# Editing an antibody Fv against PqqD

The target is the pyrroloquinoline quinone biosynthesis peptide chaperone PqqD, from Pseudomonadota.

Target sequence: MKDKTRSRRRTVRLAAGHHLQRDPAGSGHLLISPTGSVQLNESAAAILALCDGTQTREEIVARIVRAKDDRLADDVRAFLDAARRRGWIVEG

Starting Fv, numbered sequentially along each chain: VH: QVQLVESGAEVKKPGSSVKVSCKASGGNFNKYPISWVRQAPGRGLEWMGRFYPLFNFANYAQNFPGRVTITADKSTSTVYMELRSLTSDDTAVYYCARGPSRSGMYVWGQGTMVTVSS VL: AIRMTQSPSTLSASVGDRVTITCRASQTIGNRLAWYQQKPGKAPKLLIYDASNLQSGVPSRFSGSGSGTEFTLTISSLQPDDFATYYCQQNYSVSLITFGQGTRLEIK

Predicted complex (target, then binder):
Amino acid sequence: MKDKTRSRRRTVRLAAGHHLQRDPAGSGHLLISPTGSVQLNESAAAILALCDGTQTREEIVARIVRAKDDRLADDVRAFLDAARRRGWIVEG
Amino acid sequence: QVQLVESGAEVKKPGSSVKVSCKASGGNFNKYPISWVRQAPGRGLEWMGRFYPLFNFANYAQNFPGRVTITADKSTSTVYMELRSLTSDDTAVYYCARGPSRSGMYVWGQGTMVTVSS
Amino acid sequence: AIRMTQSPSTLSASVGDRVTITCRASQTIGNRLAWYQQKPGKAPKLLIYDASNLQSGVPSRFSGSGSGTEFTLTISSLQPDDFATYYCQQNYSVSLITFGQGTRLEIK
């Protein structure tokens, strides 16, 4: 006899009309949106690349914190909070 | 070893803007976020926002809707706080402060007095 | 935003007294609380982080305790240098930091 409990899974994805693109002029990245583009550094782009609809907020945090630096977890959470406020990502 | 040195005192008229700088020395600009905290005379501490050098990104307190911009120049290890549409209620000492996001701010600038008067 | 309420607002005490200042959060914040000391004309100084961890260089007469919504800062034997204003600060919400309103500790 097995008892399996399901919980609602809220994954993170880029908002409609948003996608990542390599900056053709440099080594960085752009977030392309309906209103234009935003230049991202490598660290910010790495987070948004994980916002593909398959991972929860905390799964993304865990994947970024692979270098055993616990202070990164809180910084990633703060980035995700601000990205949501700016309409770059949605949690569904 | 890390020190935060702020720009000098400012006297401003209502309706104008102020931009305070905070230079971090010690060579570890990307390590910890930098907050801006203000204190009106005789009043408590009020957090304004935090800049995250690792992501080149800022979060803002809800009490300053649309009035605060925090930016940085990595080449000079300097964080800037700009406060727009000043009123006399913005007269305060403005501090920058640094520490890990969850452990508290263990390094503080000396404070920048901003006086807003007609 | 998470509201932080300190009590008392003002506390009078004598050198040698044991002093306790409390801080209440409007929601659970785990152990994500810091305490600061501030003297007139000076920047705040971090005393305690993560509710109970003493910052380097802070005298051992200072201690912090609590979790969830209720926190205390204790000075076991008050010294002349300890008359100051004390602030608690939550950083559970890493994107929206808030401070308590402060507790002014005065000499009796």

All structures and binding changes here are computed predictions, not lab measurements.

## VL V to I at position 94

The starting design is the current lead, and its VL V94 rests against target D74 and A78. Changing it to I is expected to leave binding about as is.

I94 keeps target A78 and trades D74 for R77. The extra carbon seems only to shift a small contact along the helix, and the edit is not kept.

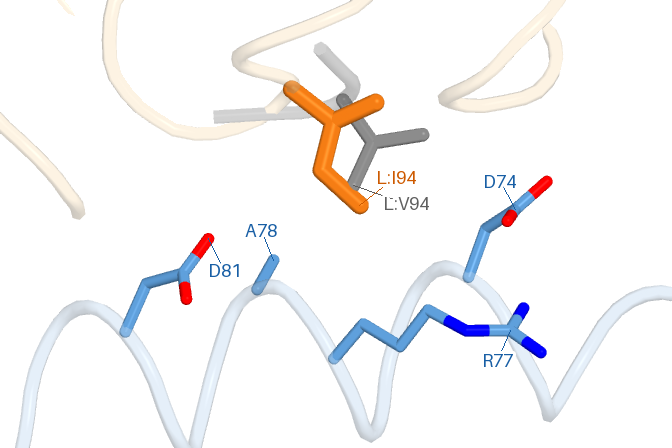
VL V to I at position 94, with the old side chain in gray, the new one in orange, and target D74, R77, A78 and D81 in blue. Each close-up shows one of several predicted models, with close polar atoms joined by dashes; only those that persist from model to model count as bonds in the text.

## VL N to D at position 31

VL N31, in CDR-L1, has no consistent contact with the target. With D in its place, the modelled complex holds much as before.

D31 finds no partner either, so its charge is probably too distant to matter. The current lead stays.

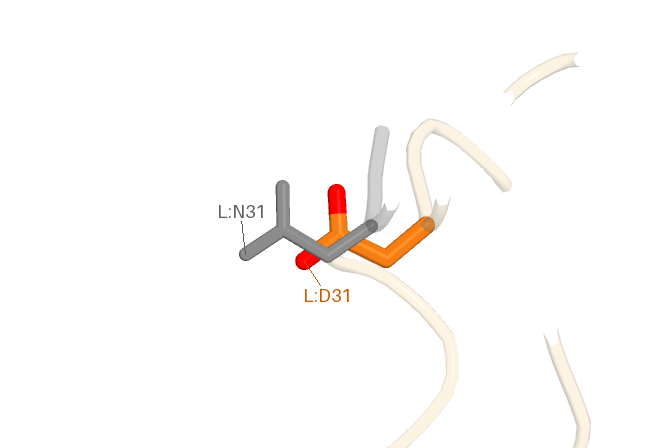
VL N to D at position 31, with no target residue near enough to draw.

## VH F to V at position 57, VL S to W at position 95

VH F57 lies against target F79, A82, R86 and W88, while VL S95 hydrogen-bonds to target D81 and R85. Changing them to V and W is expected to lower affinity.

The mutant cannot be placed reliably on the target and is dropped. V may be too short to replace the ring, or W too bulky for a polar site, but I can't separate the two.

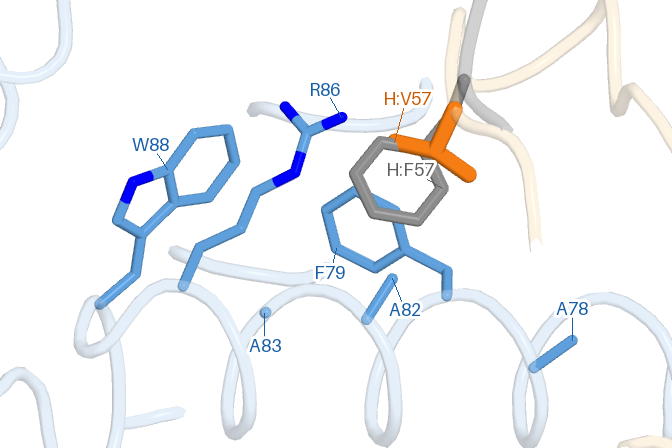
VH F to V at position 57, with target A78, F79, A82, A83, R86 and W88.

## VH P to I at position 33, VH F to Y at position 55

VH P33 only grazes target D75. VH F55 sits among target S43, A44, I47, D75, V76 and F79. The way I read the prediction, this pair is a large loss for binding.

No dependable binding geometry emerges, and neither edit is kept. The added hydroxyl may suit the largely nonpolar pocket poorly, though replacing the proline could also contribute.

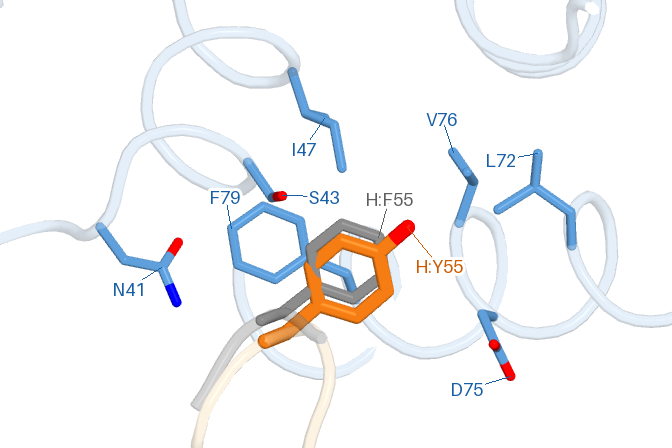
VH F to Y at position 55, with target residues including S43, I47, V76 and F79.

## VH N to T at position 28, VH K to E at position 31

In CDR-H1, N28 has no lasting target contact, and K31 puts a positive charge near target R71. In the computational screen, these edits are predicted to leave binding about unchanged.

VH E31 turns that repulsion into a salt bridge, but VH R102 loses its own bridge to target D74. The two effects may cancel, and the starting design remains the current lead.

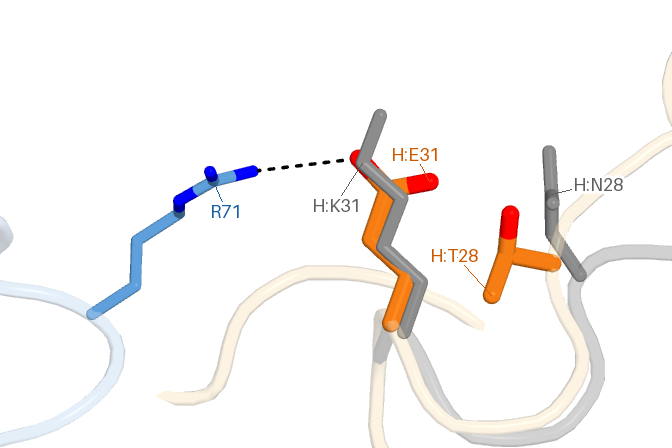
VH K to E at position 31 and N to T at position 28, with target R71.

## VH L to H at position 54

VH L54, in CDR-H2, touches target S43 and L72 and has a backbone hydrogen bond with target N41. Judged against the current lead, the predicted effect of H here is a large improvement.

H54 keeps the N41 bond and the L72 contact. Nearby, VH F57 gains target A78 and lets go of R86 and W88, while VH F55 loses target F79. A flat, polar ring may suit this partly polar edge better than leucine, although the contacts alone don't explain so large a gain. This mutant becomes the current lead.

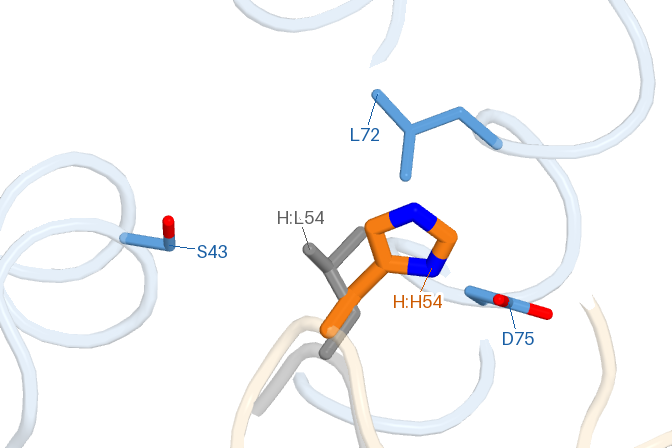
VH L to H at position 54, with target S43, L72 and D75.

## VH P to W at position 100, VL V to Y at position 94

VH P100, in CDR-H3, makes no regular target contact, and VL V94 touches target D74 and A78. Putting W and Y at these positions is expected to improve binding.

W100 now lies against target D70 and R71, and Y94 adds target R77 to the valine's contacts. VH R102 gains a salt bridge to target D70 while no longer packing against D74, and VH S101 loses its hydrogen bond to target D75. The larger rings plausibly cover surface that was out of reach, but neither can take the credit alone. Both are carried forward.

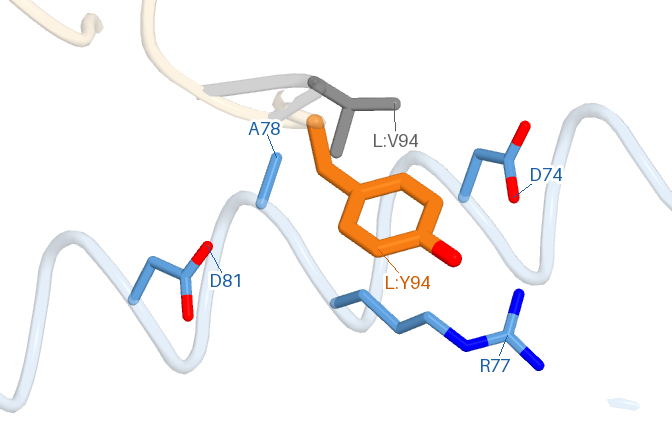
VL V to Y at position 94, with target D74, R77, A78 and D81.

## VH F to L at position 57, VH S to N at position 101

In the current lead, VH F57 covers target A78, F79 and A82, and VH S101 hydrogen-bonds to target D74. Owing to these two edits, the modelled complex weakens sharply.

Its geometry is too uncertain to read contacts from. Leucine may fit the alanine-rich helix face less well than a flat ring, or the longer asparagine may spoil the D74 bond. Both edits are discarded.

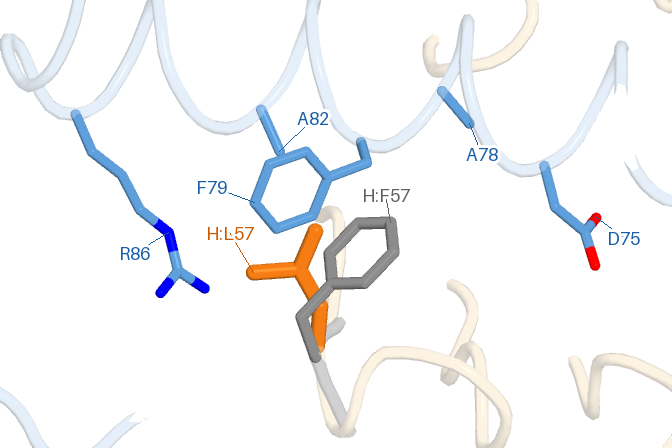
VH F to L at position 57, with target D75, A78, F79, A82 and R86.

## VH F to S at position 55, VH F to W at position 57

VH F55 now nestles among target S43, A44, I47, L72, D75 and V76, beside VH F57 on target A78, F79 and A82. Placing S and W there is expected to lower affinity greatly.

There is no trustworthy bound arrangement, and the current lead stays. Serine would probably leave the pocket between the helices mostly empty, and tryptophan may add a problem of its own.

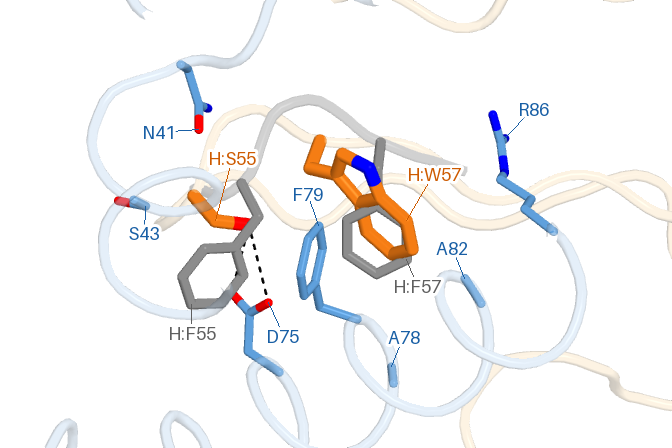
VH F to S at position 55 and F to W at position 57, with target residues including S43, D75, F79 and A82.

## VH F to L at position 55, VH F to W at position 57

The same two rings, one in the pocket and one on the helix face, become L and W. As I see it, the prediction is a large loss for binding.

VH W57 keeps target A78, F79 and A82. VH L55 reaches target S43, I47 and D75 but misses A44, L72 and V76. The loop's bonds also change: backbone bonding with target N41 moves from VH H54 to L55 and N56, H54 bonds to target D75, and VH A58 loses target R86. I suspect leucine underfills the pocket, though W57 could also be displacing the loop. Neither edit is kept.

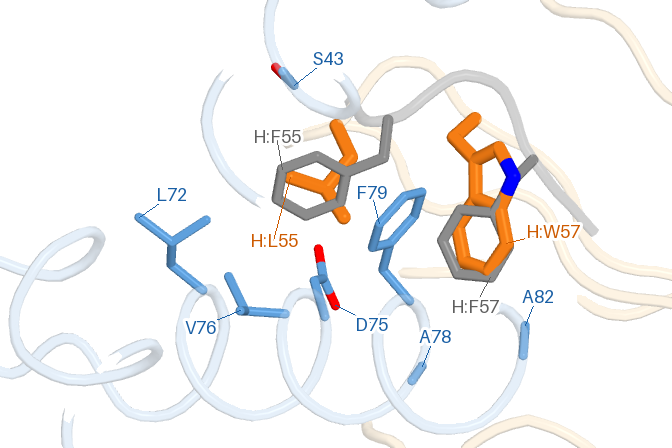
VH F to L at position 55 and F to W at position 57, with target residues including L72, V76, F79 and A82.

## VH F to I at position 55

Here only VH F55 changes, in its pocket lined by target I47, L72 and V76. The screen predicts much weaker binding.

The mutant has no reliable placement and is dropped. As a lone edit, it shows that hydrophobicity is not enough here in the model. The pocket likely needs the reach and flat shape of the phenyl ring.

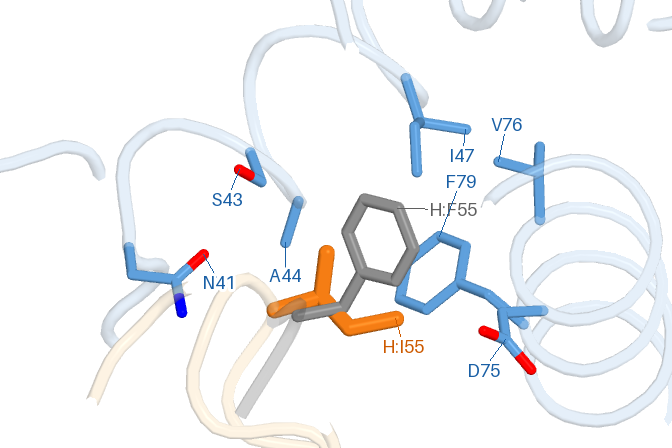
VH F to I at position 55, with target residues including S43, A44, I47 and V76.

## VH P to Y at position 33, VH F to N at position 55

VH P33 just brushes target D75, while VH F55 fills the pocket between the helices. Relative to the current lead, the computed effect of Y and N on binding is a steep reduction.

The new contacts cannot be assigned with confidence, and the pair is set aside. A small polar amide would be a poor filler, consistent with the other F55 replacements, but Y33 may share the blame.

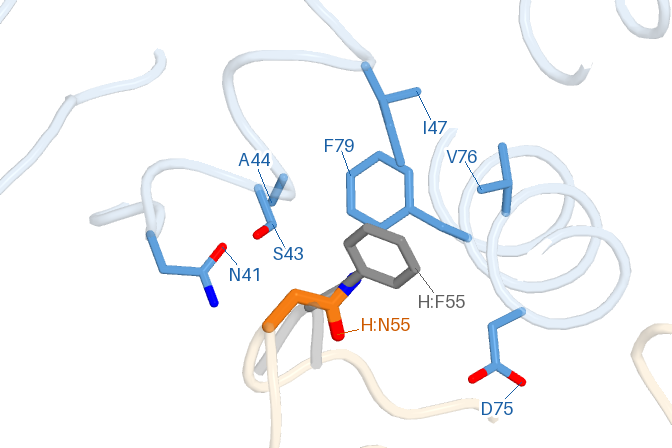
VH F to N at position 55, overlaid on the earlier design's pose, with target residues including S43, I47, D75 and V76.

## VH P to R at position 33, VL N to S at position 91

VH P33 hardly reaches target D75, and VL N91 has no stable target contact. Changing them to R and S is expected to improve binding.

R33 forms a salt bridge with D75 and lies along target R71, which VH Y32 no longer touches. VH W100 also gains target D74. S91 still has no steady partner, so the salt bridge is the likelier explanation, though an indirect effect of S91 is possible. Both edits enter the current lead.

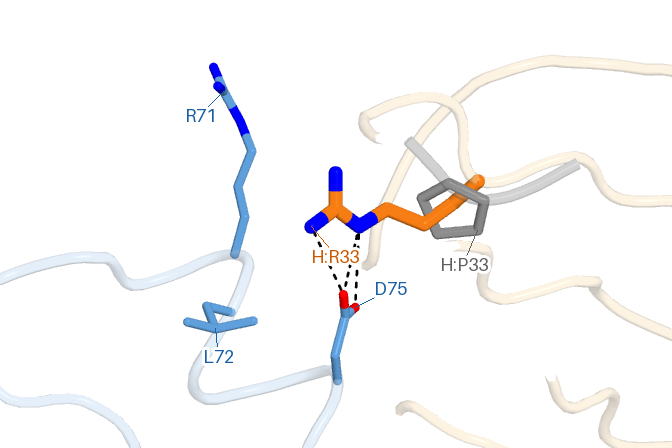
VH P to R at position 33, with target R71, L72 and D75.

## VH R to P at position 33, VH A to T at position 58

VH R33 engages target R71 and D75, and VH A58 has a backbone hydrogen bond with target R86. With P and T at these positions, the predicted complex weakens greatly.

T58 keeps the backbone bond, but P33 only skims D75. VH W100 loses target D74 and VL S95 loses target A78, while VH K31 and Y32 pick up target R71. This supports a role for the arginine without excluding a cost from T58. The current lead is unchanged.

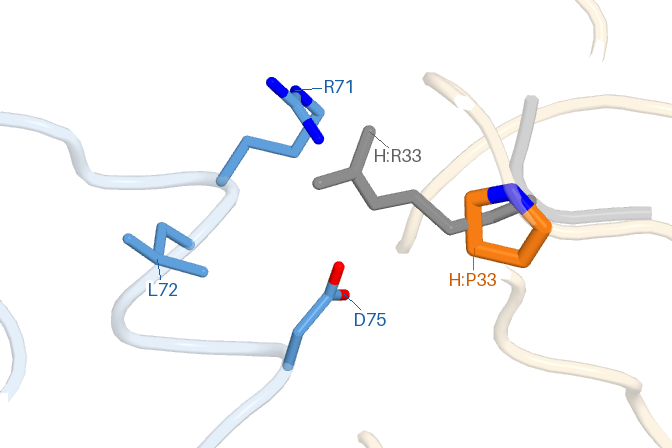
VH R to P at position 33, with target R71, L72 and D75.

## VH R to K at position 33, VL S to W at position 95

VH R33 pairs with target D75 and leans on R71, while VL S95 touches target A78 and hydrogen-bonds to D81. Substituting K and W is expected to lower affinity substantially.

K33 keeps the salt bridge but loses R71, and W95 retains both of the serine's partners. Elsewhere, VH W100 loses target D70 and D74, and VH F55 loses target A44. Arginine's broad guanidinium group may offer packing that lysine cannot. However, both mutants carrying W95 fare worse, so its bulk may be responsible instead. Neither edit is kept.

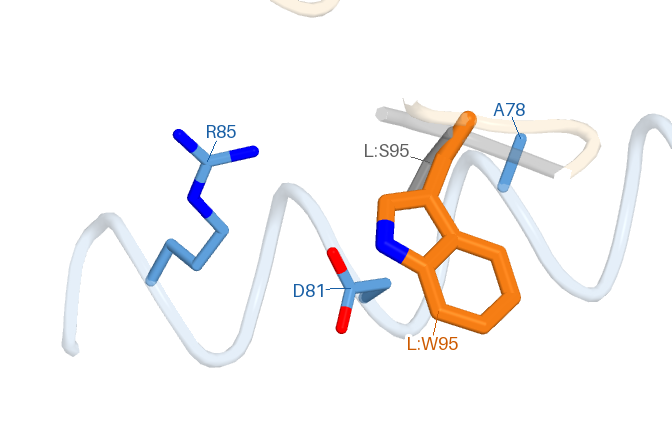
VL S to W at position 95, with target A78, D81 and R85.

## The final design and what PqqD favors

The best design carries VH P to R at position 33, L to H at position 54 and P to W at position 100, plus VL N to S at position 91 and V to Y at position 94. It is predicted to bind far better than the start, with a confidently modelled interface.

Final Fv: VH: QVQLVESGAEVKKPGSSVKVSCKASGGNFNKYRISWVRQAPGRGLEWMGRFYPHFNFANYAQNFPGRVTITADKSTSTVYMELRSLTSDDTAVYYCARGWSRSGMYVWGQGTMVTVSS VL: AIRMTQSPSTLSASVGDRVTITCRASQTIGNRLAWYQQKPGKAPKLLIYDASNLQSGVPSRFSGSGSGTEFTLTISSLQPDDFATYYCQQSYSYSLITFGQGTRLEIK

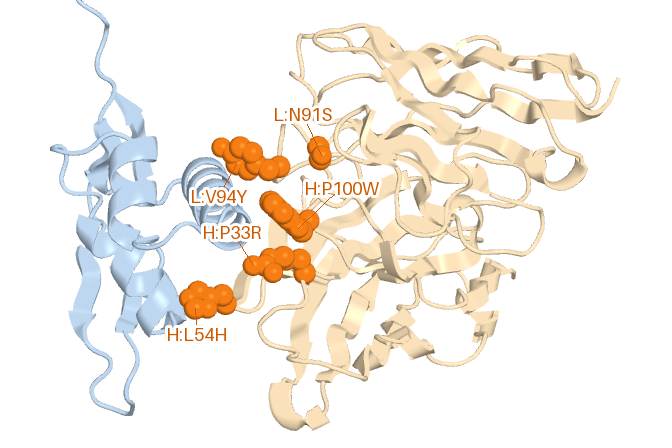
The final complex, with the target in pale blue, the binder in pale orange and side chains that differ from the start as orange spheres.

The predictions favor an interface built around CDR-H2. VH F55 fills the pocket between the target's helices, and VH F57 covers target A78, F79 and A82. Beside them, VH position 54 prefers histidine to leucine, the only gain traced to a single edit.

Around that core, they favor arginines at VH 33 and 102 facing the target's acidic D70, D74 and D75. Large aromatics at VH 100 and VL 94, introduced together, extend the coverage, while serines at VH 101 and VL 95 supply hydrogen bonds to target D74 and D81.

Above all, the predictions argue against replacing VH F55, since every mutant that does so fares far worse. Replacing VH F57 or R33, or putting tryptophan at VL 95, also looks unfavorable, though that evidence comes only from paired edits.